# Mutating a nanobody against ribonuclease VapC

A leucine at the end of a helix marks this site on ribonuclease VapC from Micrococcales, with hydrophobic side chains, acidic residues and exposed loop backbone around it. Every structure and binding effect described here is computed, and none is measured.

Target sequence: MDYPVILLDTNVLIAPPAVWPAGAVLGSSIISLAELQHGIRSSASEEIRRNRVHRLAVWRELMDWILFDEHAAESYGELAARVKRLRPQHARSKDIMIAAQAHSLGIPLMTRNARDFEWVEDVVEILEAGD

Starting nanobody: QVQLQESGGGLVQAGGSLRLSCAVSGSTFNILRMGWYRQAPGKQREFVASIRRNGGTKYRDSVKGRFTISRDNAKNTVYLQMNSLKPEDTAVYYCNAYALQRGGRSGTTDYWGQGTQVTVSS

Backbone model:
Amino acid sequence: MDYPVILLDTNVLIAPPAVWPAGAVLGSSIISLAELQHGIRSSASEEIRRNRVHRLAVWRELMDWILFDEHAAESYGELAARVKRLRPQHARSKDIMIAAQAHSLGIPLMTRNARDFEWVEDVVEILEAGD
Amino acid sequence: QVQLQESGGGLVQAGGSLRLSCAVSGSTFNILRMGWYRQAPGKQREFVASIRRNGGTKYRDSVKGRFTISRDNAKNTVYLQMNSLKPEDTAVYYCNAYALQRGGRSGTTDYWGQGTQVTVSS
């Protein structure tokens, strides 16, 4: 009996679902941590910034932040080349890096916008977060 | 924590076969990738093979077609089947696990076994 291990996209961390897959082990990307830190420093008001700081502090107590290692870098090269061929104007580099981490580990990626990852659905299992 | 114990090494003639085993104990549900590395005397440790959580595999080019990594989840064991062995394959072989590490720290760590000697004679 294998427990699922699921990599969370940044938009899932920002707006988590009410219900998680049963028994799932949740991981998140060091790339998502970078995005959340940028969001704090780019906040439109002090109230927004304070809420984002508090939310990140909660996530740091709960989450393991998967580093971008050499295996992820190798997957990135493969996936980035695929994006160049298929969707040259659309995919963001951070999305490709997060997908590369999931690919290198053989785990699903959960996101609130599966369209952002349709270019890798054949090699990375994409799970859409519910409400 | 994860503990790894290798077995199955030994002396074998060139062209022979060995199967290495890596028994995995502790908290196995957080393991993301298992692998084998090797180190010959006077050389740096080098990658041999890995198996991802979904079962996908990767091999060093010099062992492709001769070595097969596999996993038995019921036994918590990872195997390296080594066929058509060459003297150049002589090394200490190490099992590796790459895992999530809980506790509010940055996210992942490597665990290593103590190694098993493989010696391939001509």

That leucine is target L105, and binder L32, R52 and Y98 rest against it in the starting model. The binder's CDR2 hydrogen-bonds to nearby target backbone, while CDR3 lies over target D64 and I66. Binder R33 and K58 form salt bridges with target D69 and E74, respectively. Each design is built on and compared with the reference, the best design so far.

## 1. L100V

With L100V, the binder is predicted to bind the target less readily. In the reference, L100 of CDR3 lies against target D64 and I66. Valine is shorter and branches nearer the backbone, so it may not reach them, though the variant has no reliable pose to confirm this. The starting design remains the reference.

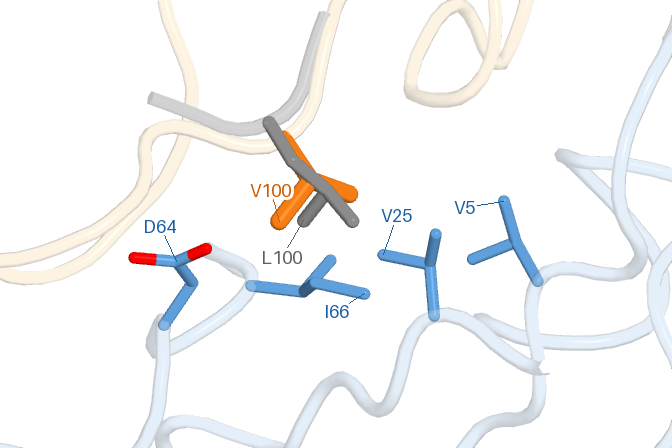
L100V, with the old side chain in gray, the new one in orange, and target V5, V25, D64 and I66 in blue. Dashes in these pictures mark polar contacts in a single prediction; the discussion ignores those that don't recur across predictions.

## 2. N54S, G104W

Variant N54S/G104W is predicted to be strongly affinity-lowering. Binder N54 in CDR2 sits against target G106 and shares a backbone hydrogen bond with it, while G104 in CDR3 only grazes target R60. Tryptophan could crowd or stiffen CDR3, but the variant cannot be placed with confidence and either mutation may be responsible. Both are dropped.

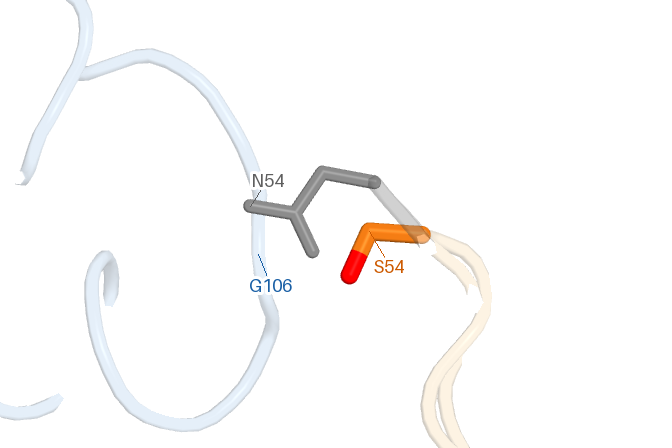
N54S beside target G106.

## 3. L32A, R52L, T108D

Swapped into the reference, L32A, R52L and T108D leave predicted binding about the same. In CDR1, A32 keeps target L105 but loses V5. In CDR2, L52 still covers target S104 and L105 but cannot hydrogen-bond to the H103 backbone. In CDR3, D108 gives up target I66.

Binder F29 and R53 also shed contacts. Binder N30 and L100 may compensate by reaching target V5, with N30 also bonding to the target Y3 backbone. The reference is unchanged.

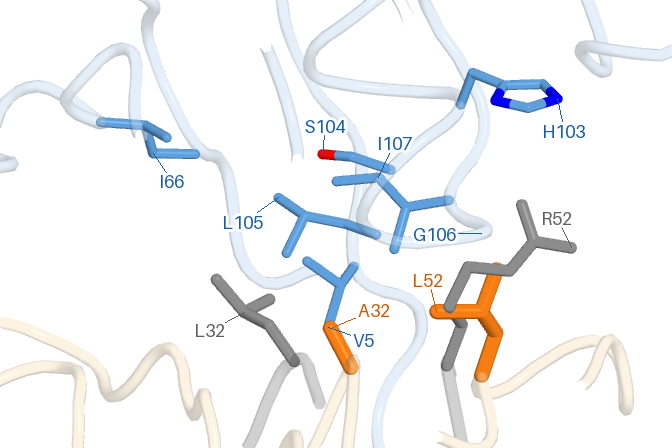
R52L and L32A among target V5, I66, H103, S104 and L105.

## 4. R33W, R52T, R102I

The R33W/R52T/R102I variant probably binds far worse, as modelled, and has no dependable pose. Tryptophan cannot reproduce the salt bridge from CDR1 residue R33 to target D69, and threonine may be too short to replace binder R52 at the target H103 backbone. R102 in CDR3 only brushes target V25 and D64 in the reference. The effects cannot be separated, and nothing is kept.

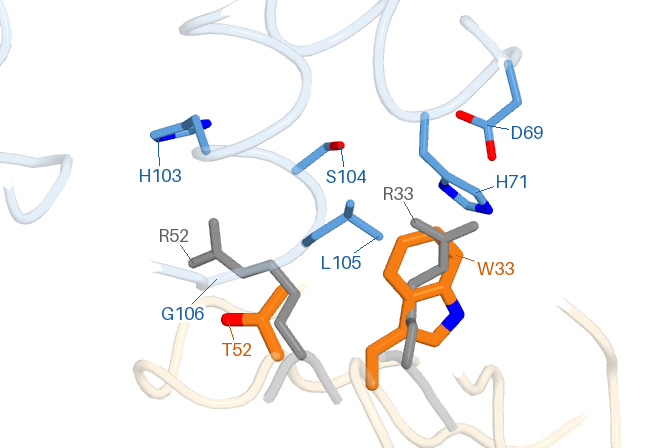
R33W and R52T near target D69, H71, H103 and L105.

## 5. R33H, R53M, R102V

The prediction for R33H/R53M/R102V reads: probably a much worse binder. Histidine, mostly neutral, is a poor partner for target D69. In CDR2, methionine could mimic R53 against target V5 and I107, but not its side-chain hydrogen bond to the target Y3 backbone. With binder R102 also gone and no trustworthy pose, these remain inferences. The reference stays.

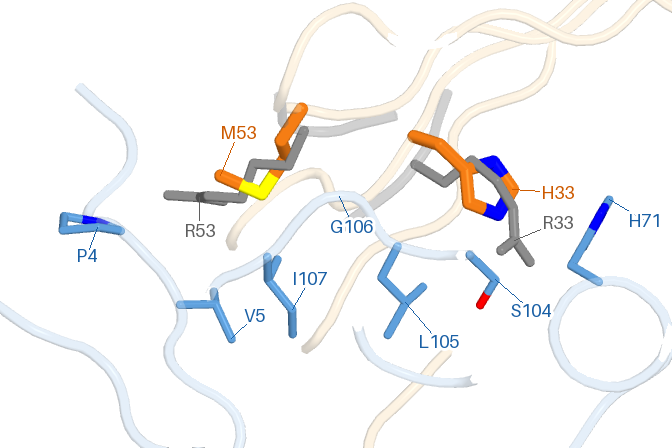
R53M and R33H with target V5, H71, L105 and I107.

## 6. G107I

When G107I is applied, modelled binding to the target strengthens. The CDR3 glycine only skims target D64 and W65, whereas isoleucine settles against target L67, plausibly burying hydrophobic surface. Binder Y98 gains a hydrogen bond to the L67 backbone, and binder N30 and R33 reach target V5 and L105, respectively. Binder F29 leaves target Y3 and V25. This design becomes the reference.

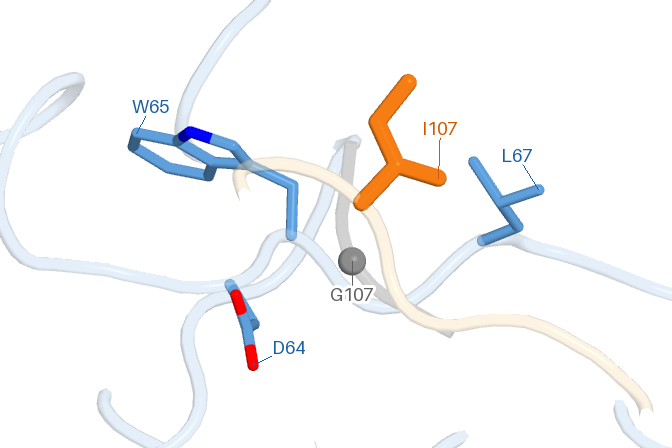
G107I beside target D64, W65 and L67.

## 7. R52H

Carrying R52H, the binder is predicted to bind far less readily, and no convincing pose emerges. In the reference, this CDR2 arginine lies along target S104 and L105 and bonds to the H103 backbone. Leucine forgoes that bond in design 3 without an overall penalty, so the rigid ring's fit may matter more than the missing bond or charge. The mutation is discarded.

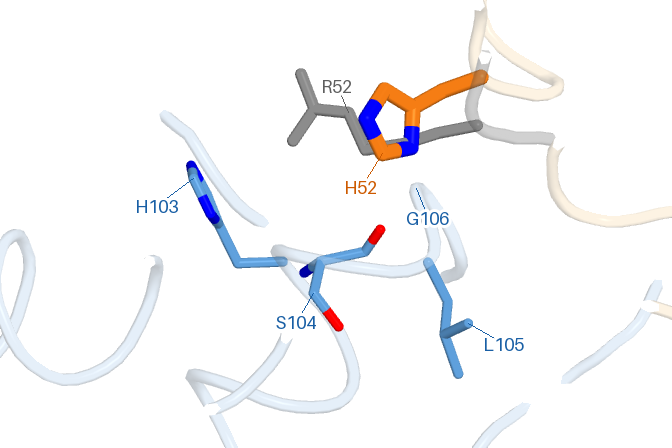
R52H against target H103, S104, L105 and G106.

## 8. N30S, L32F, I107P

Variant N30S/L32F/I107P is computed to be sharply affinity-lowering, with its placement unresolved. In the reference, CDR1 residues N30 and L32 meet target V5, L32 also meets target L105, and binder I107 meets target L67. Phenylalanine may overfill the first patch and proline may bend CDR3, but no mutation is isolated. None carries forward.

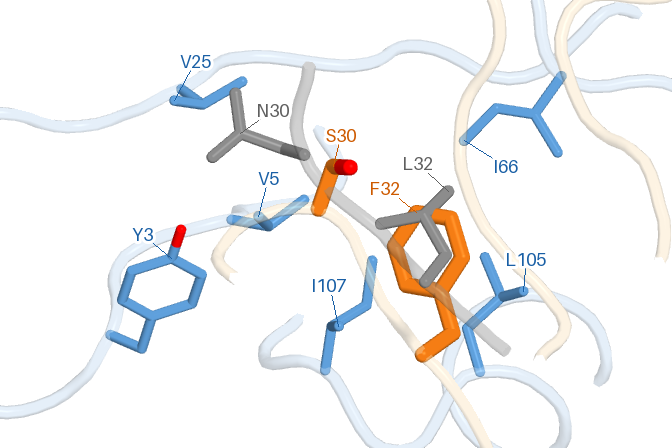
L32F and N30S near target Y3, V5, I66 and L105.

## 9. R52N, Y98F

Introduced into the reference, R52N and Y98F boost predicted binding. In CDR2, N52 hydrogen-bonds to the backbone of target S104 as well as H103 and rests on L105 and G106. A short amide plausibly suits the exposed backbone at this helix end. In CDR3, F98 stays on target L105 but lacks the hydroxyl that bonds to the target L67 backbone. Both mutations enter the reference.

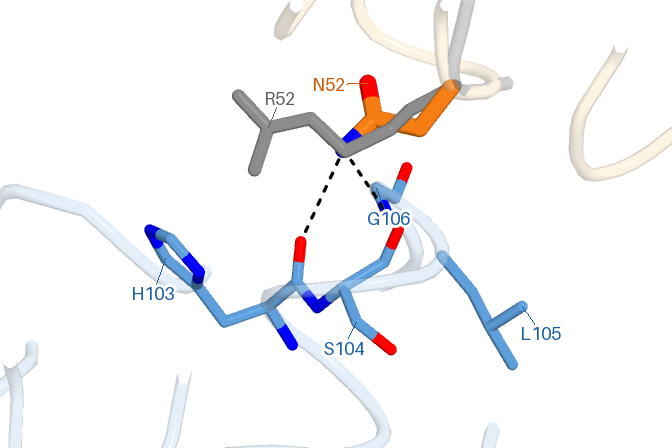
R52N alongside target H103, S104, L105 and G106.

## 10. S27T, R33A, I107L

The S27T/R33A/I107L variant is expected to bind far worse, and its pose is uncertain. In the current reference, S27 of CDR1 has no lasting target contact, and binder I107 only grazes target D64. Binder R33 pairs with target D69 and leans on H71, so its truncation is the likeliest cause, though untested alone. All are dropped.

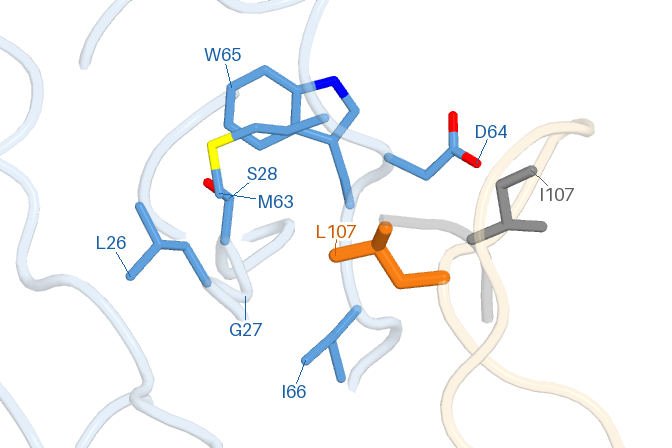
I107L near target M63, D64, W65 and I66.

## 11. F29H, Q101N, R105G

The prediction for F29H/Q101N/R105G reads: probably a better binder. In CDR1, H29 rests on target Y3, whereas F29 only brushes target M1. In CDR3, N101 gains a faint contact with target D64. Binder R105 lies across target E61, L62 and M63 and forms a salt bridge with D64; glycine exchanges these for backbone hydrogen bonds with target R60 and M63, perhaps by letting the loop approach more closely. Binder L32 also reaches target I66. The whole set carries forward.

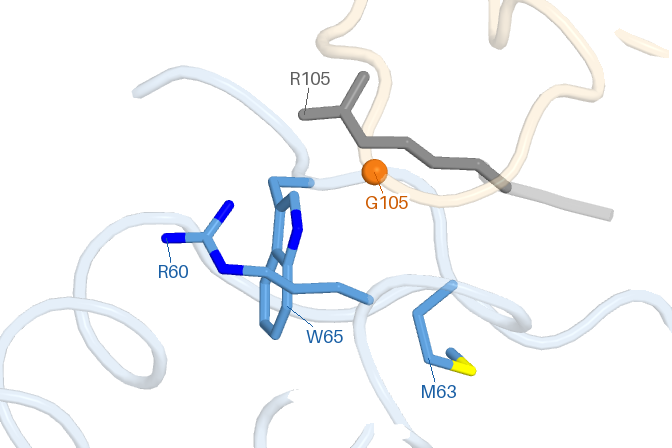
R105G with target R60, M63 and W65, the old binder laid onto the new pose.

## 12. G103N, S106G

When G103N and S106G are applied, binding is expected to strengthen. In CDR3, N103 loses the backbone hydrogen bond that glycine makes to target D64. Binder G106 picks up such a bond while keeping serine's backbone pairing with target W65, and binder S50 now touches and hydrogen-bonds to target H71. Moving the flexible glycine along the loop may improve its seating. The pair joins the reference.

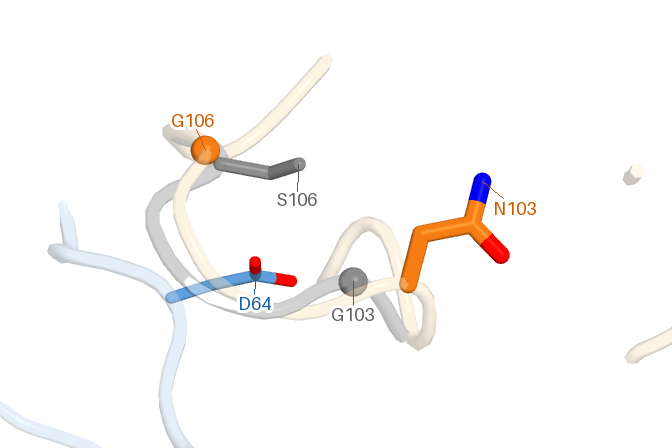
S106G and G103N around target D64.

## 13. I31V, G104A, I107L

With I31V, G104A and I107L, the binder is predicted to bind about as before. CDR1 position 31 makes no stable target contact either way. In CDR3, A104 meets target E61, L107 covers target W65 as well as L67, and L100 reaches target D64. This packing may be offset as binder S50 leaves target H71 and binder G106 loses its bond to D64. The reference stands.

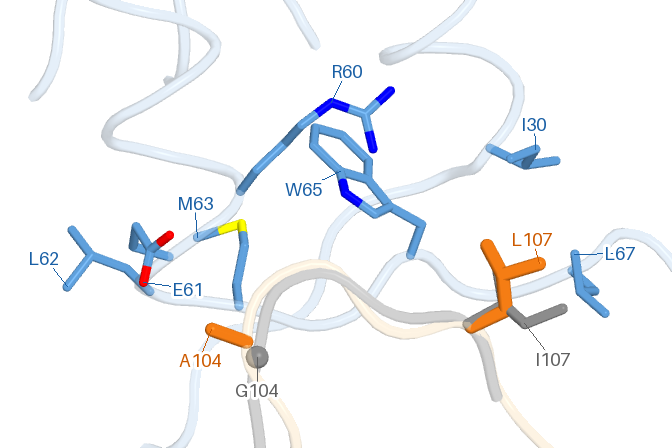
I107L and G104A among target R60, E61, W65 and L67.

## 14. N52R

Variant N52R is modelled as affinity-lowering. The restored CDR2 arginine bonds to the backbone of target H103 instead of S104 and spreads over S104, L105 and G106. Binder R33, Y37 and N54 gain contacts, while binder S50 loses target H71. The contacts alone do not clearly explain the drop, but this single reversal favors asparagine, and N52 stays.

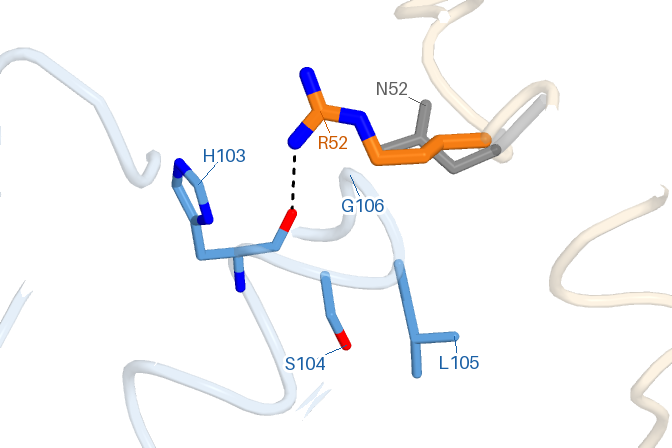
N52R beside target H103, S104, L105 and G106.

## 15. L32R, N54A, G105L

Swapped into the reference, L32R, N54A and G105L severely impair predicted binding, leaving no credible pose. L32R puts a charge where CDR1 meets hydrophobic target V5, I66 and L105. N54A trims a residue resting on target G106, and G105L adds bulk where CDR3 backbone pairs with target R60. Any of these could contribute, and none is kept.

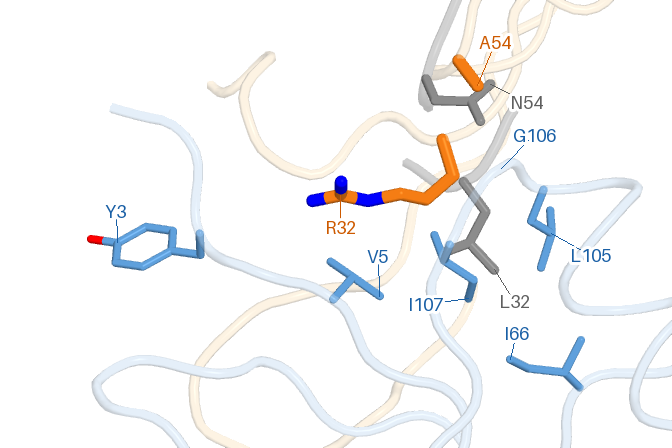
L32R and N54A near target V5, I66, L105 and G106.

## 16. L100H, R102P

The L100H/R102P variant probably binds far worse, as computed, and cannot be positioned reliably. Histidine brings a polar ring to the spot where binder L100 covers target I66. Proline lacks the amide hydrogen that binder R102 presumably donates to target D64. Either CDR3 mutation could account for the loss, and the reference is retained.

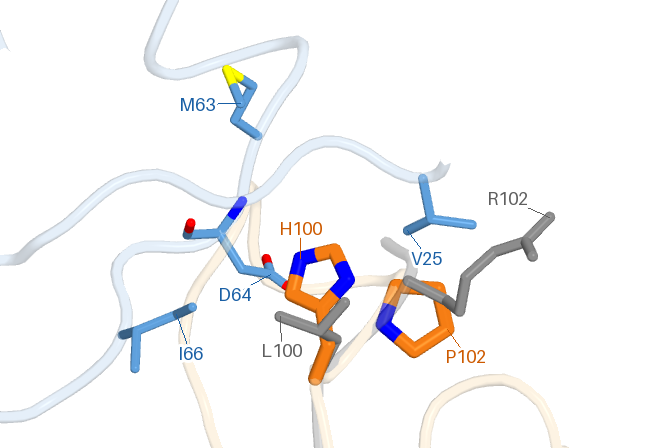
L100H and R102P with target V25, M63, D64 and I66, the variant laid onto the earlier design's pose.

## 17. N103T, I107D, T108Q

The prediction for N103T/I107D/T108Q reads: probably a much worse binder. In CDR3, position 103 still has no settled contact. D107 loses target L67 and only skims target D64, where like charges may repel. Q108 still engages target W65, I66 and L67, but bonds to W65 through its side chain instead of its backbone. Binder L32 loses target I66 and binder S50 loses target H71, although binder Y37 and N52 gain contacts. The set is dropped.

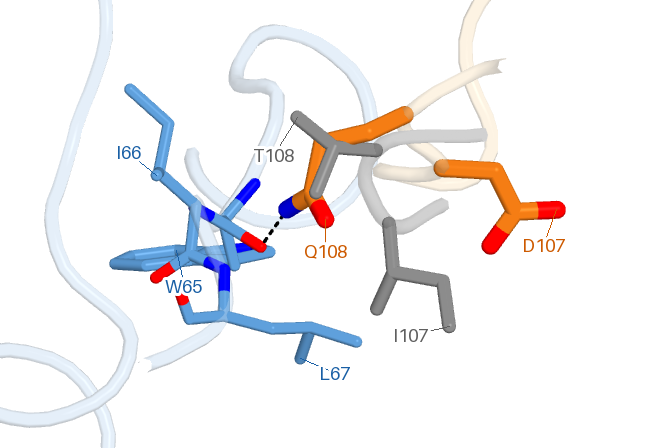
T108Q and I107D against target W65, I66 and L67.

## The final design

Design 12 is the best overall and is predicted to bind far better than the start. It carries F29H, R52N, Y98F, Q101N, G103N, R105G, S106G and G107I.

Final sequence: QVQLQESGGGLVQAGGSLRLSCAVSGSTHNILRMGWYRQAPGKQREFVASINRNGGTKYRDSVKGRFTISRDNAKNTVYLQMNSLKPEDTAVYYCNAFALNRNGGGITTDYWGQGTQVTVSS

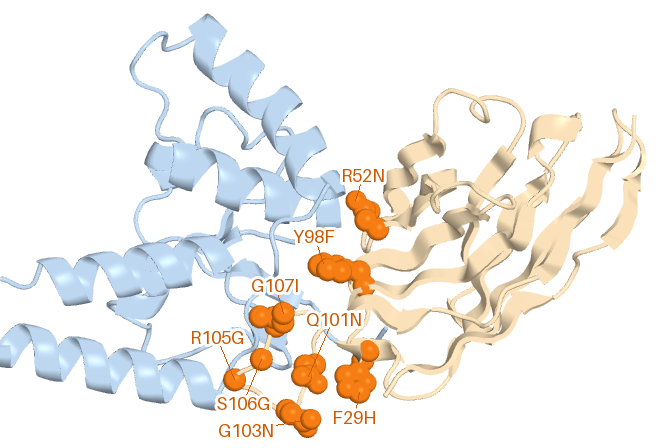
The whole final complex, with the target in pale blue, the binder in pale orange and side chains that differ from the start as orange spheres.

## What this target wants

The predictions favor hydrophobic side chains at binder 32, 98 and 100 over the patch formed by target V5, I66 and L105, with leucine preferred to valine at 100. They also favor isoleucine, or perhaps leucine, at binder 107 against target L67.

Around that patch, the favored designs keep binder R33 and K58 opposite target D69 and E74, and binder F47 and S50 meet target H71 in the best of them. Much of the remaining interface uses target backbone. Binder N52 offers a small amide to target S104, and binder R53 bonds to target Y3 and L105. In CDR3, glycines at 105 and 106, together with T108, pair backbone to backbone with target R60 and W65.

The predictions disfavor histidine at binder 52. Less certainly, since these come only in combinations, they disfavor replacing binder R33 or N54, adding bulk or charge at 32, placing large side chains at 104 or 105, putting an acid at 107, and introducing proline at 102 or 107.